# Editing a nanobody against a Bifidobacteriaceae tail assembly chaperone

The target is a tail assembly chaperone from Bifidobacteriaceae, or possibly one domain of it.

Target sequence: MSTPKQPQDHKPKKGPRTVTVQDVTVTVDPDVFDDLDVLEMLYRIQSADEDGGDDSDALAIVPFLMRILGPSYKPAKDALRDPDTGRIPLEKVGAFLGDLMGKLAPNS

Starting nanobody, numbered sequentially along the chain: QVQLVESGGGLVRTGGSLRLSCAASGSIFIRPPMKWYRQAPGLQREWIATISSSGRVTYASSVEGRFTGSRENEETVYLYLNNLEPEDTAVYYCEVSYRLFKLSYWGQGTQVTVSS

In silico complex, binder last:
Amino acid sequence: MSTPKQPQDHKPKKGPRTVTVQDVTVTVDPDVFDDLDVLEMLYRIQSADEDGGDDSDALAIVPFLMRILGPSYKPAKDALRDPDTGRIPLEKVGAFLGDLMGKLAPNS
Amino acid sequence: QVQLVESGGGLVRTGGSLRLSCAASGSIFIRPPMKWYRQAPGLQREWIATISSSGRVTYASSVEGRFTGSRENEETVYLYLNNLEPEDTAVYYCEVSYRLFKLSYWGQGTQVTVSS
């Protein structure tokens, strides 16, 4: 018979969380999102993504990633790097971020 | 991975109305624009509306004034189809796209059939 749902799987956790996304394991402190600077970076990225958005705001992707990934930033970049070209394709970055944010959300 | 499910299609008479919905799952890090397209048999897929992250809607000239889009929340948008004509018969699709990341996600579509 299956066990009851484990409390850790259901409860929102405070403090840093380690998750694996697309075979990349990262640690993220959810408290980084309680930060006006981080919210401003997200706002700029969202505005830049709109049709006709300002591409200069898209550069906020970099400090945003640095801030939310912290020590995991370099390992995450290395894991997302294409071994044949040496590049880190933005498509892989976006897919990674989407999955990461889904795992960090309370209802996910 | 974002998954999209369209619903609300069906058979309706000329002059009738339908409400289509598109629900996204698989959370994403920013609120995306969500777009509606349709494809009639033997024709290319046609863009019909864009619902921006803020909820503003732009329309193709072919449907402006008859169709109304809206955003319910971060994951769900609607398309209200009014004064339907037989030429509106098509499979209706929604798309979530991230321009900066060159990512695009599509639903499987919902059939709208308008009879005379």

All structures and binding effects here are model predictions, not experimental findings.

1. Does the Leu103Glu variant retain less affinity for the target than the reference, the best design so far and at present the starting nanobody? Yes, it is predicted to retain less. Leu103, in the binder's CDR3 loop, rests against the target's Glu91 and Gly94, and with glutamate there the model finds no reliable binding arrangement. A likely reason is that the edit removes a nonpolar contact and puts a negative charge beside the acidic Glu91. Leu103 stays.

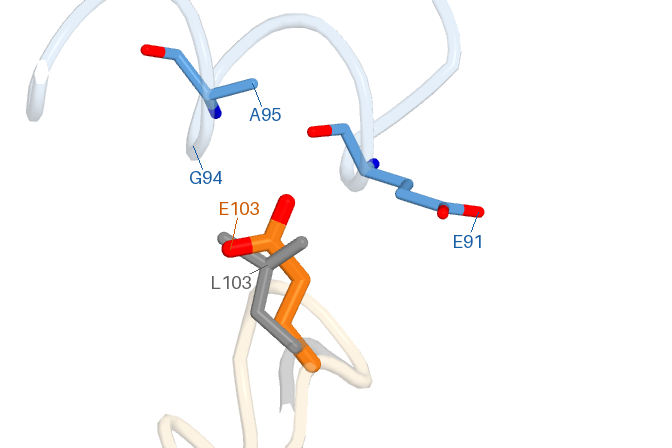
Leu103Glu beside target Glu91, Gly94 and Ala95, with the old side chain in gray, the new one in orange and target residues in blue. The close-ups each come from a single predicted structure, whose polar contacts are dashed; the description keeps to bonds found in a majority of the models.

2. If the Phe29Leu + Lys102Thr variant were made, would it lose grip on the target? Yes, its grip is expected to loosen. The binder's Phe29, in CDR1, lies along a target helix at Gly94, Leu97, Gly98 and Met101, whereas its Lys102, in CDR3, only grazes target Glu91. The variant cannot be placed with confidence. Losing the aromatic ring is a plausible cause, but this round does not separate the edits, and both are dropped.

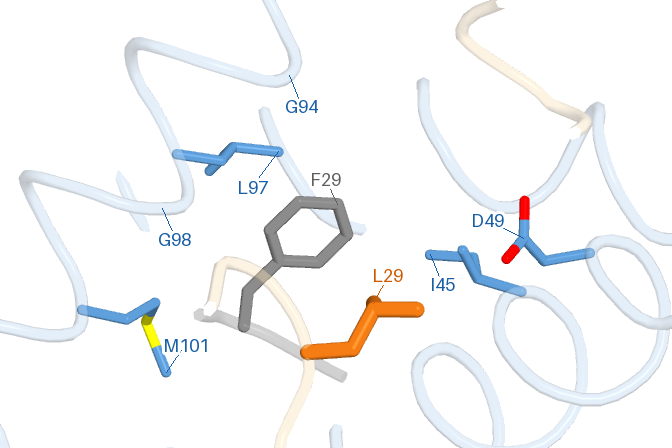
Phe29Leu, overlaid on the earlier design's pose, near target Gly94, Leu97, Gly98 and Met101.

3. If Ser52Gly were the only difference from the reference, would binding remain the same? Yes, predicted binding would remain about the same. This CDR2 serine only brushes Glu50 in a target loop, and glycine does likewise, so the hydroxyl appears to contribute little. The reference keeps Ser52.

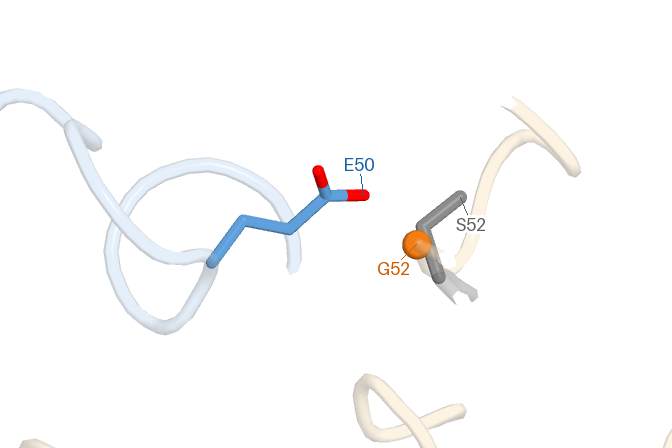
Ser52Gly next to target Glu50.

4. What's the verdict on Phe29Gly + Arg31Ser? Unfavourable, with far weaker predicted binding. In the reference, Phe29 covers the target helix from Gly94 to Met101, and its CDR1 neighbour Arg31 makes a backbone hydrogen bond to target Gln46. No dependable complex emerges for the variant. Glycine removes the whole side chain and makes the loop more flexible, whereas serine can still offer a backbone bond, so suspicion falls on Phe29Gly. Neither edit is kept.

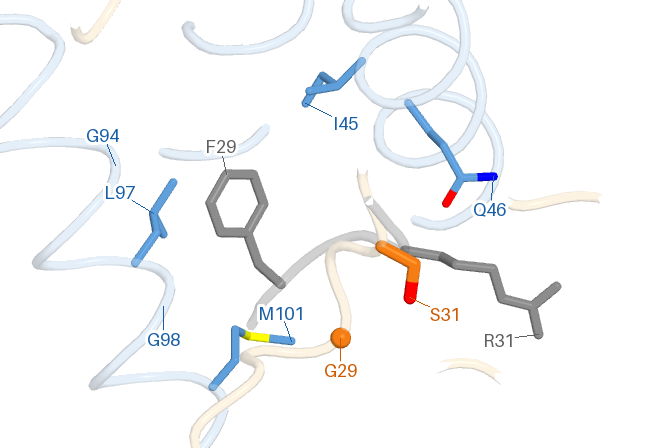
Phe29Gly + Arg31Ser, overlaid on the earlier design's pose, with target Gln46, Gly94, Leu97 and Met101.

5. Does the Leu103Ile variant hold less affinity than the reference? Yes, its computed affinity is lower. Isoleucine meets target Glu91 and Gly94 just as leucine does, but the interface shifts elsewhere. The binder's Phe29 and Pro33 gain contacts, while its Ile30 leaves target Asp49 and its Leu100 loses both contact with target Ala48 and a backbone hydrogen bond to Asp49. Branching closer to the backbone may seat CDR3 less well, though the contacts do not establish this. Leucine stays.

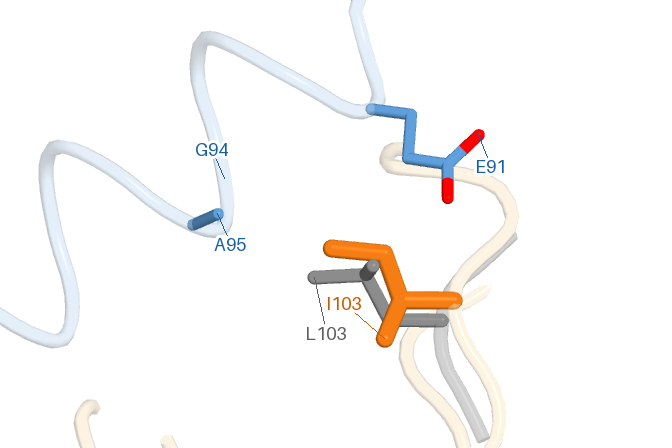
Leu103Ile against target Glu91, Gly94 and Ala95.

6. Would a Tyr98His variant lose grip on the target? No, its modelled grip stays about the same. Tyr98, in CDR3, hardly reaches target Asp49, whereas histidine forms a hydrogen bond to it. The binder's Phe29 also gains nonpolar contacts, but its Ile30, Arg99 and Leu100 lose contacts along the target's Ala48 to Glu50 stretch. These changes may cancel, or the new bond may merely replace one to water. The edit is not adopted.

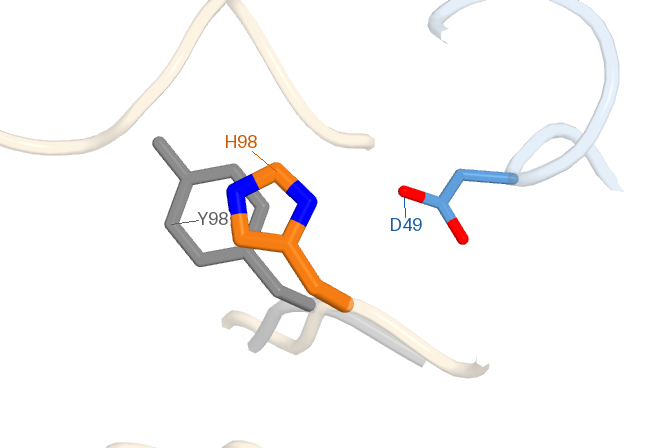
Tyr98His beside target Asp49.

7. If Ser54Thr + Tyr98Gln were all that differed from the reference, would binding remain the same? Yes, the model expects little change. In CDR2, threonine gives up the faint contact that Ser54 has with target Glu50, and in CDR3, glutamine skims target Asp49 much as tyrosine does. Both positions seem peripheral here. The binder's Leu100 also loses its backbone bond to Asp49, so that loss alone is unlikely to explain round 5. The reference stands.

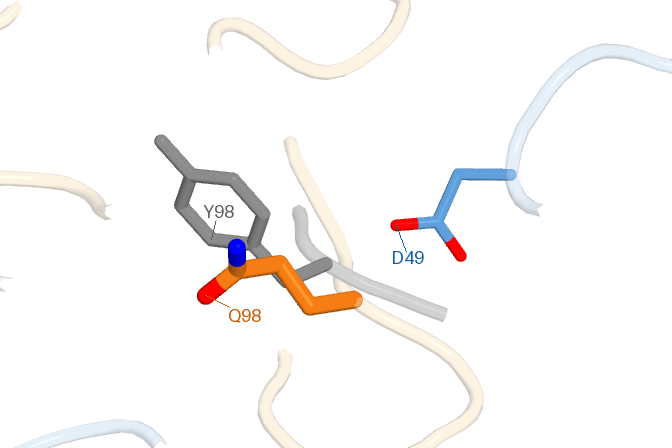
The Tyr98Gln edit of this pair, with target Asp49.

8. What's the verdict on Phe101Val? Unfavourable: predicted binding is much weaker. Phe101 extends from CDR3 into a nonpolar patch formed by the target's helical residues Ile61, Leu90, Val93 and Gly94. With valine, the model cannot settle on a bound position. Valine is also hydrophobic, so what it lacks is probably the reach and broad surface of the ring. Phe101 is retained.

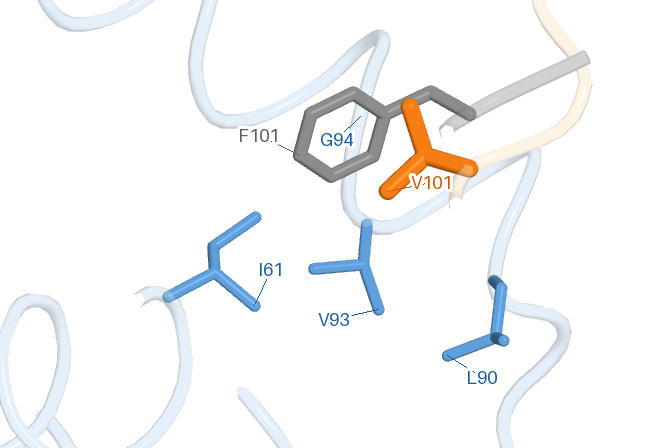
Phe101Val among target Ile61, Leu90, Val93 and Gly94.

9. Does Tyr98Gln by itself leave less affinity than the reference has? No, predicted affinity is about the same. Either side chain makes only glancing contact with target Asp49. As in rounds 6 and 7, the binder's Phe29 picks up target Leu42, Ile61 and Phe64 while some contacts around Asp49 slip away. Binder position 98 appears tolerant, since tyrosine, histidine and glutamine all serve similarly. Tyr98 remains.

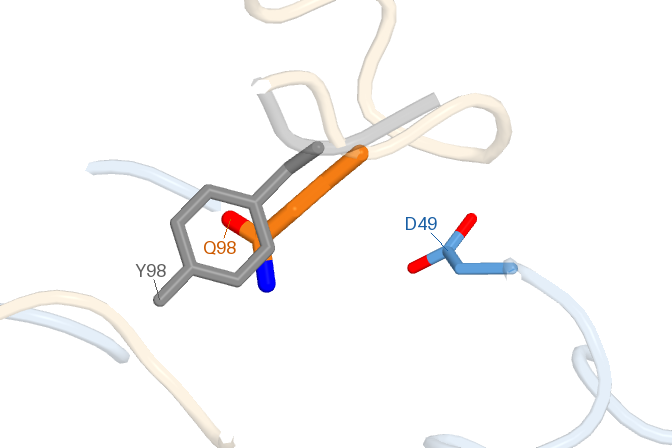
Tyr98Gln alone, next to target Asp49.

10. If the Arg31Ser variant were made, would its grip loosen? No, its grip is predicted to stay much the same. Binder residue 31 bonds to target Gln46 through its backbone, and serine preserves that bond, so the long, charged side chain looks dispensable. This also points to Phe29Gly as the main source of the large loss in round 4. The edit is not carried forward.

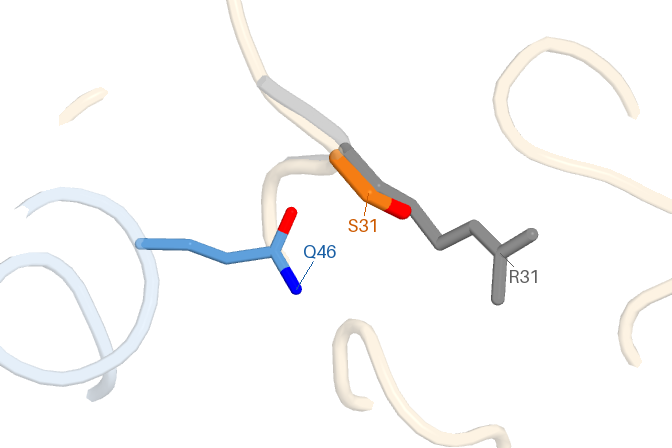
Arg31Ser beside target Gln46.

11. If Pro33Met were the only difference from the reference, would binding remain the same? No, it is predicted to increase. Pro33, in CDR1, sits at the very edge of target Asp49 and Glu50, while the longer methionine lies against Glu50 and Asp51 in the target's acidic loop. The binder's Ile28 also gains target Leu97, and its Phe29 gains target Phe33 and Phe64. Methionine probably covers the carbon portions of the acidic residues, and removing proline's constraint may help CDR1 settle. This variant becomes the reference.

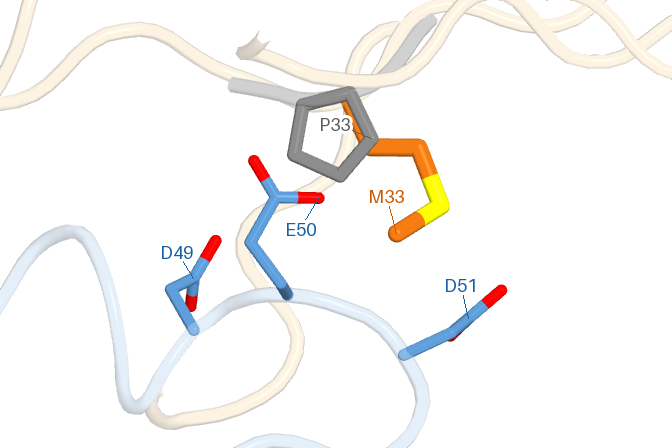
Pro33Met with target Asp49, Glu50 and Asp51.

12. What's the verdict on Ile30Phe? Neutral, with modelled binding essentially unchanged. Both side chains at this CDR1 position lean on target Ile45, Gln46 and Asp49, so the ring finds no new partner. Nearby, the binder's Ile28 and Phe29 give up the contacts gained in round 11, and Phe29 meets target Gly98 instead. The extra bulk seems to fit without adding anything, and Ile30 stays.

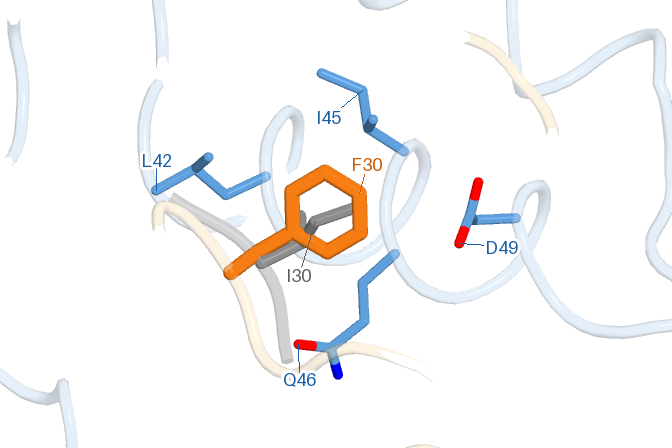
Ile30Phe near target Leu42, Ile45, Gln46 and Asp49.

13. Does the Ser97Val + Leu100Val variant retain less affinity than the reference? No, it is predicted to hold more. In CDR3, Leu100 contacts target Asp49 and Ala58; valine keeps these and the backbone bond to Asp49, and adds target Ala48 and Ile61. Binder residue 97 stays at the fringe of Asp49, while the binder's Ser54 gains a hydrogen bond to target Glu50. The compact Val100 may let the loop sit closer, or Val97 may stiffen its base, but neither is tested alone. Both enter the reference.

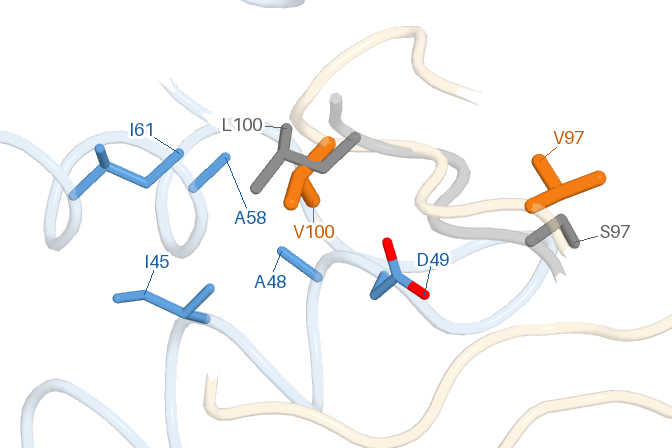
Ser97Val + Leu100Val with target Ala48, Asp49, Ala58 and Ile61.

14. Would a Phe29Ile variant lose grip on the target? No, its computed grip is about the same. The binder's Phe29 now sits among target Phe33, Leu42, Phe64, Ile68, Leu97 and Met101. Isoleucine reaches only Leu42, Phe64 and Met101, which is apparently enough. An aromatic ring is therefore not essential in this design, a caution against blaming round 2 on its loss alone. The reference keeps Phe29.

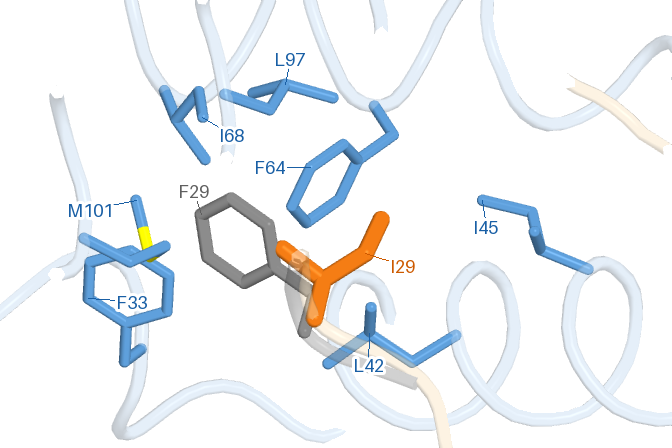
Phe29Ile among target Phe33, Leu42, Phe64, Ile68, Leu97 and Met101.

15. If Tyr98Leu + Phe101Tyr were the only change to the reference, would binding remain the same? No, it is predicted to fall sharply. The binder's Phe101 contacts target Ile61, Val93, Gly94 and Leu97, and its backbone bonds to that of Glu91. Tyrosine keeps Ile61 and Gly94 and adds target Ile45, but loses the rest. The binder's Leu98, like Tyr98, scarcely meets target Asp49. A hydroxyl pushed into a nonpolar site is the likelier cause, although the edits are not separated. Both are discarded.

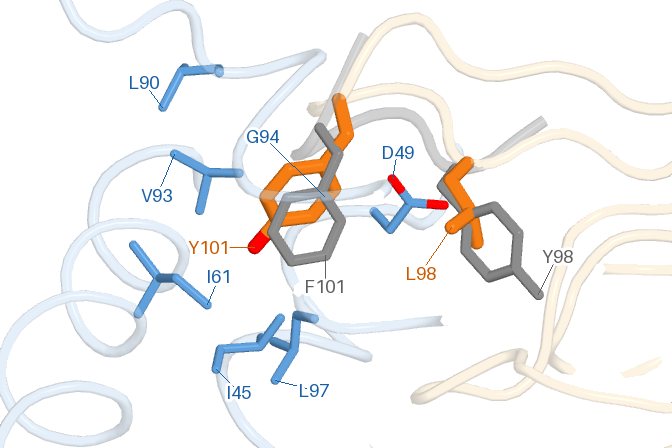
Tyr98Leu + Phe101Tyr with target Ile45, Asp49, Ile61, Val93, Gly94 and Leu97.

16. What's the verdict on Phe29Trp? Neutral: predicted binding hardly changes. Tryptophan keeps target Leu42, Phe64, Leu97 and Met101, and trades Phe33 and Ile68 for Gly98. The binder's Ser27 gains a hydrogen bond to target Asp99, while its Ile28 and Ile30 lose packing contacts. CDR1 seems to shift around the larger ring, suggesting a site that accepts several bulky, nonpolar shapes. Phe29 stays.

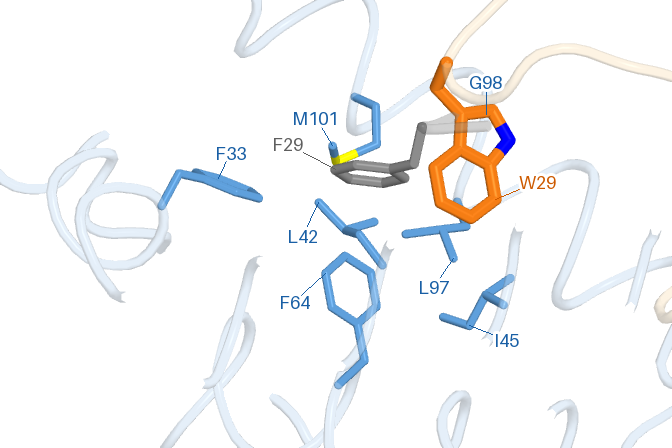
Phe29Trp near target Leu42, Phe64, Leu97, Gly98 and Met101.

17. Does the Arg31Ile variant retain less affinity than the reference? No, the model gives it more. Isoleucine keeps the backbone bond to target Gln46 and adds no contact of its own. Elsewhere, the binder's Met33 renews its contact with target Glu50, and its Ser54 stops hydrogen bonding to that residue. These contacts do not explain the gain. Since serine was neutral in an earlier design, an effect of isoleucine on loop shape seems likelier than charge removal alone. The edit is kept.

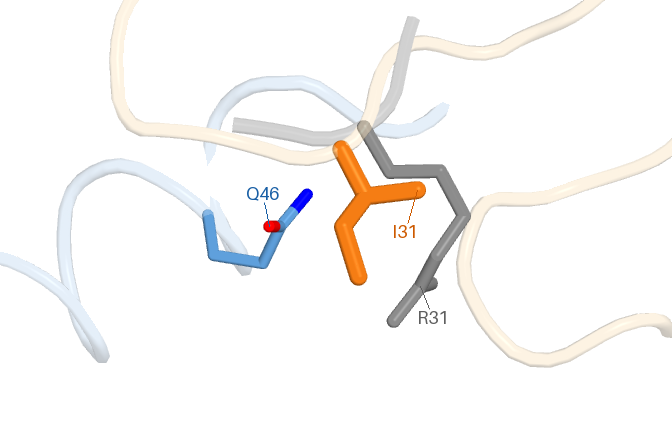
Arg31Ile beside target Gln46.

The best design overall carries Arg31Ile + Pro33Met + Ser97Val + Leu100Val. It is predicted to bind far better than the starting nanobody, with moderate confidence in the modelled interface.

Final sequence: QVQLVESGGGLVRTGGSLRLSCAASGSIFIIPMMKWYRQAPGLQREWIATISSSGRVTYASSVEGRFTGSRENEETVYLYLNNLEPEDTAVYYCEVVYRVFKLSYWGQGTQVTVSS

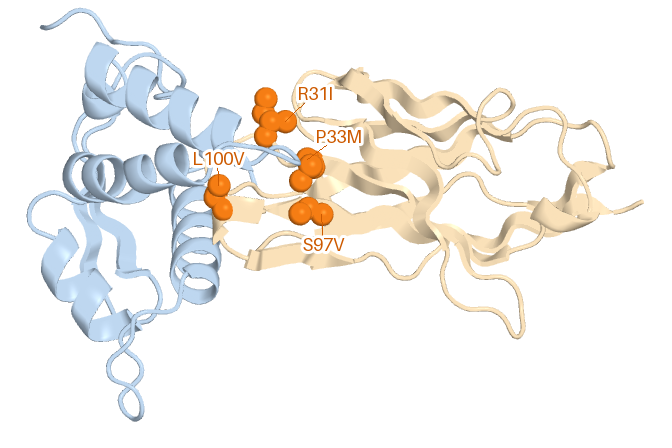
The whole final complex, with the target in pale blue, the binder in pale orange and the side chains that differ from the start as orange spheres.

The predictions favour a binder that covers the target's helices with hydrophobic side chains. Binder position 101 looks the most demanding: it wants phenylalanine against target Ile61, Val93, Gly94 and Leu97. Position 29 wants nonpolar bulk near target Phe64 and Met101, with phenylalanine, isoleucine and tryptophan about equal. Position 30 accepts isoleucine or phenylalanine, and position 103 prefers leucine.

Along the target's acidic stretch, the favoured design keeps salt bridges from binder Lys35 to target Asp51 and from binder Arg99 to target Asp55, plus hydrogen bonding from binder Ser53 to target Glu50, though no round edits these residues. Around them, the predictions favour methionine at binder position 33, isoleucine at 31, and valines at 97 and 100 taken together. Small or polar replacements tried at 52, 54 and 98 offer little.

On the model's evidence, the choices to avoid are valine at binder position 101 and glutamate or isoleucine at 103. Glycine at 29 and tyrosine at 101 probably belong with them, although each appears only alongside another edit, and the Phe29Leu + Lys102Thr pair is also disfavoured.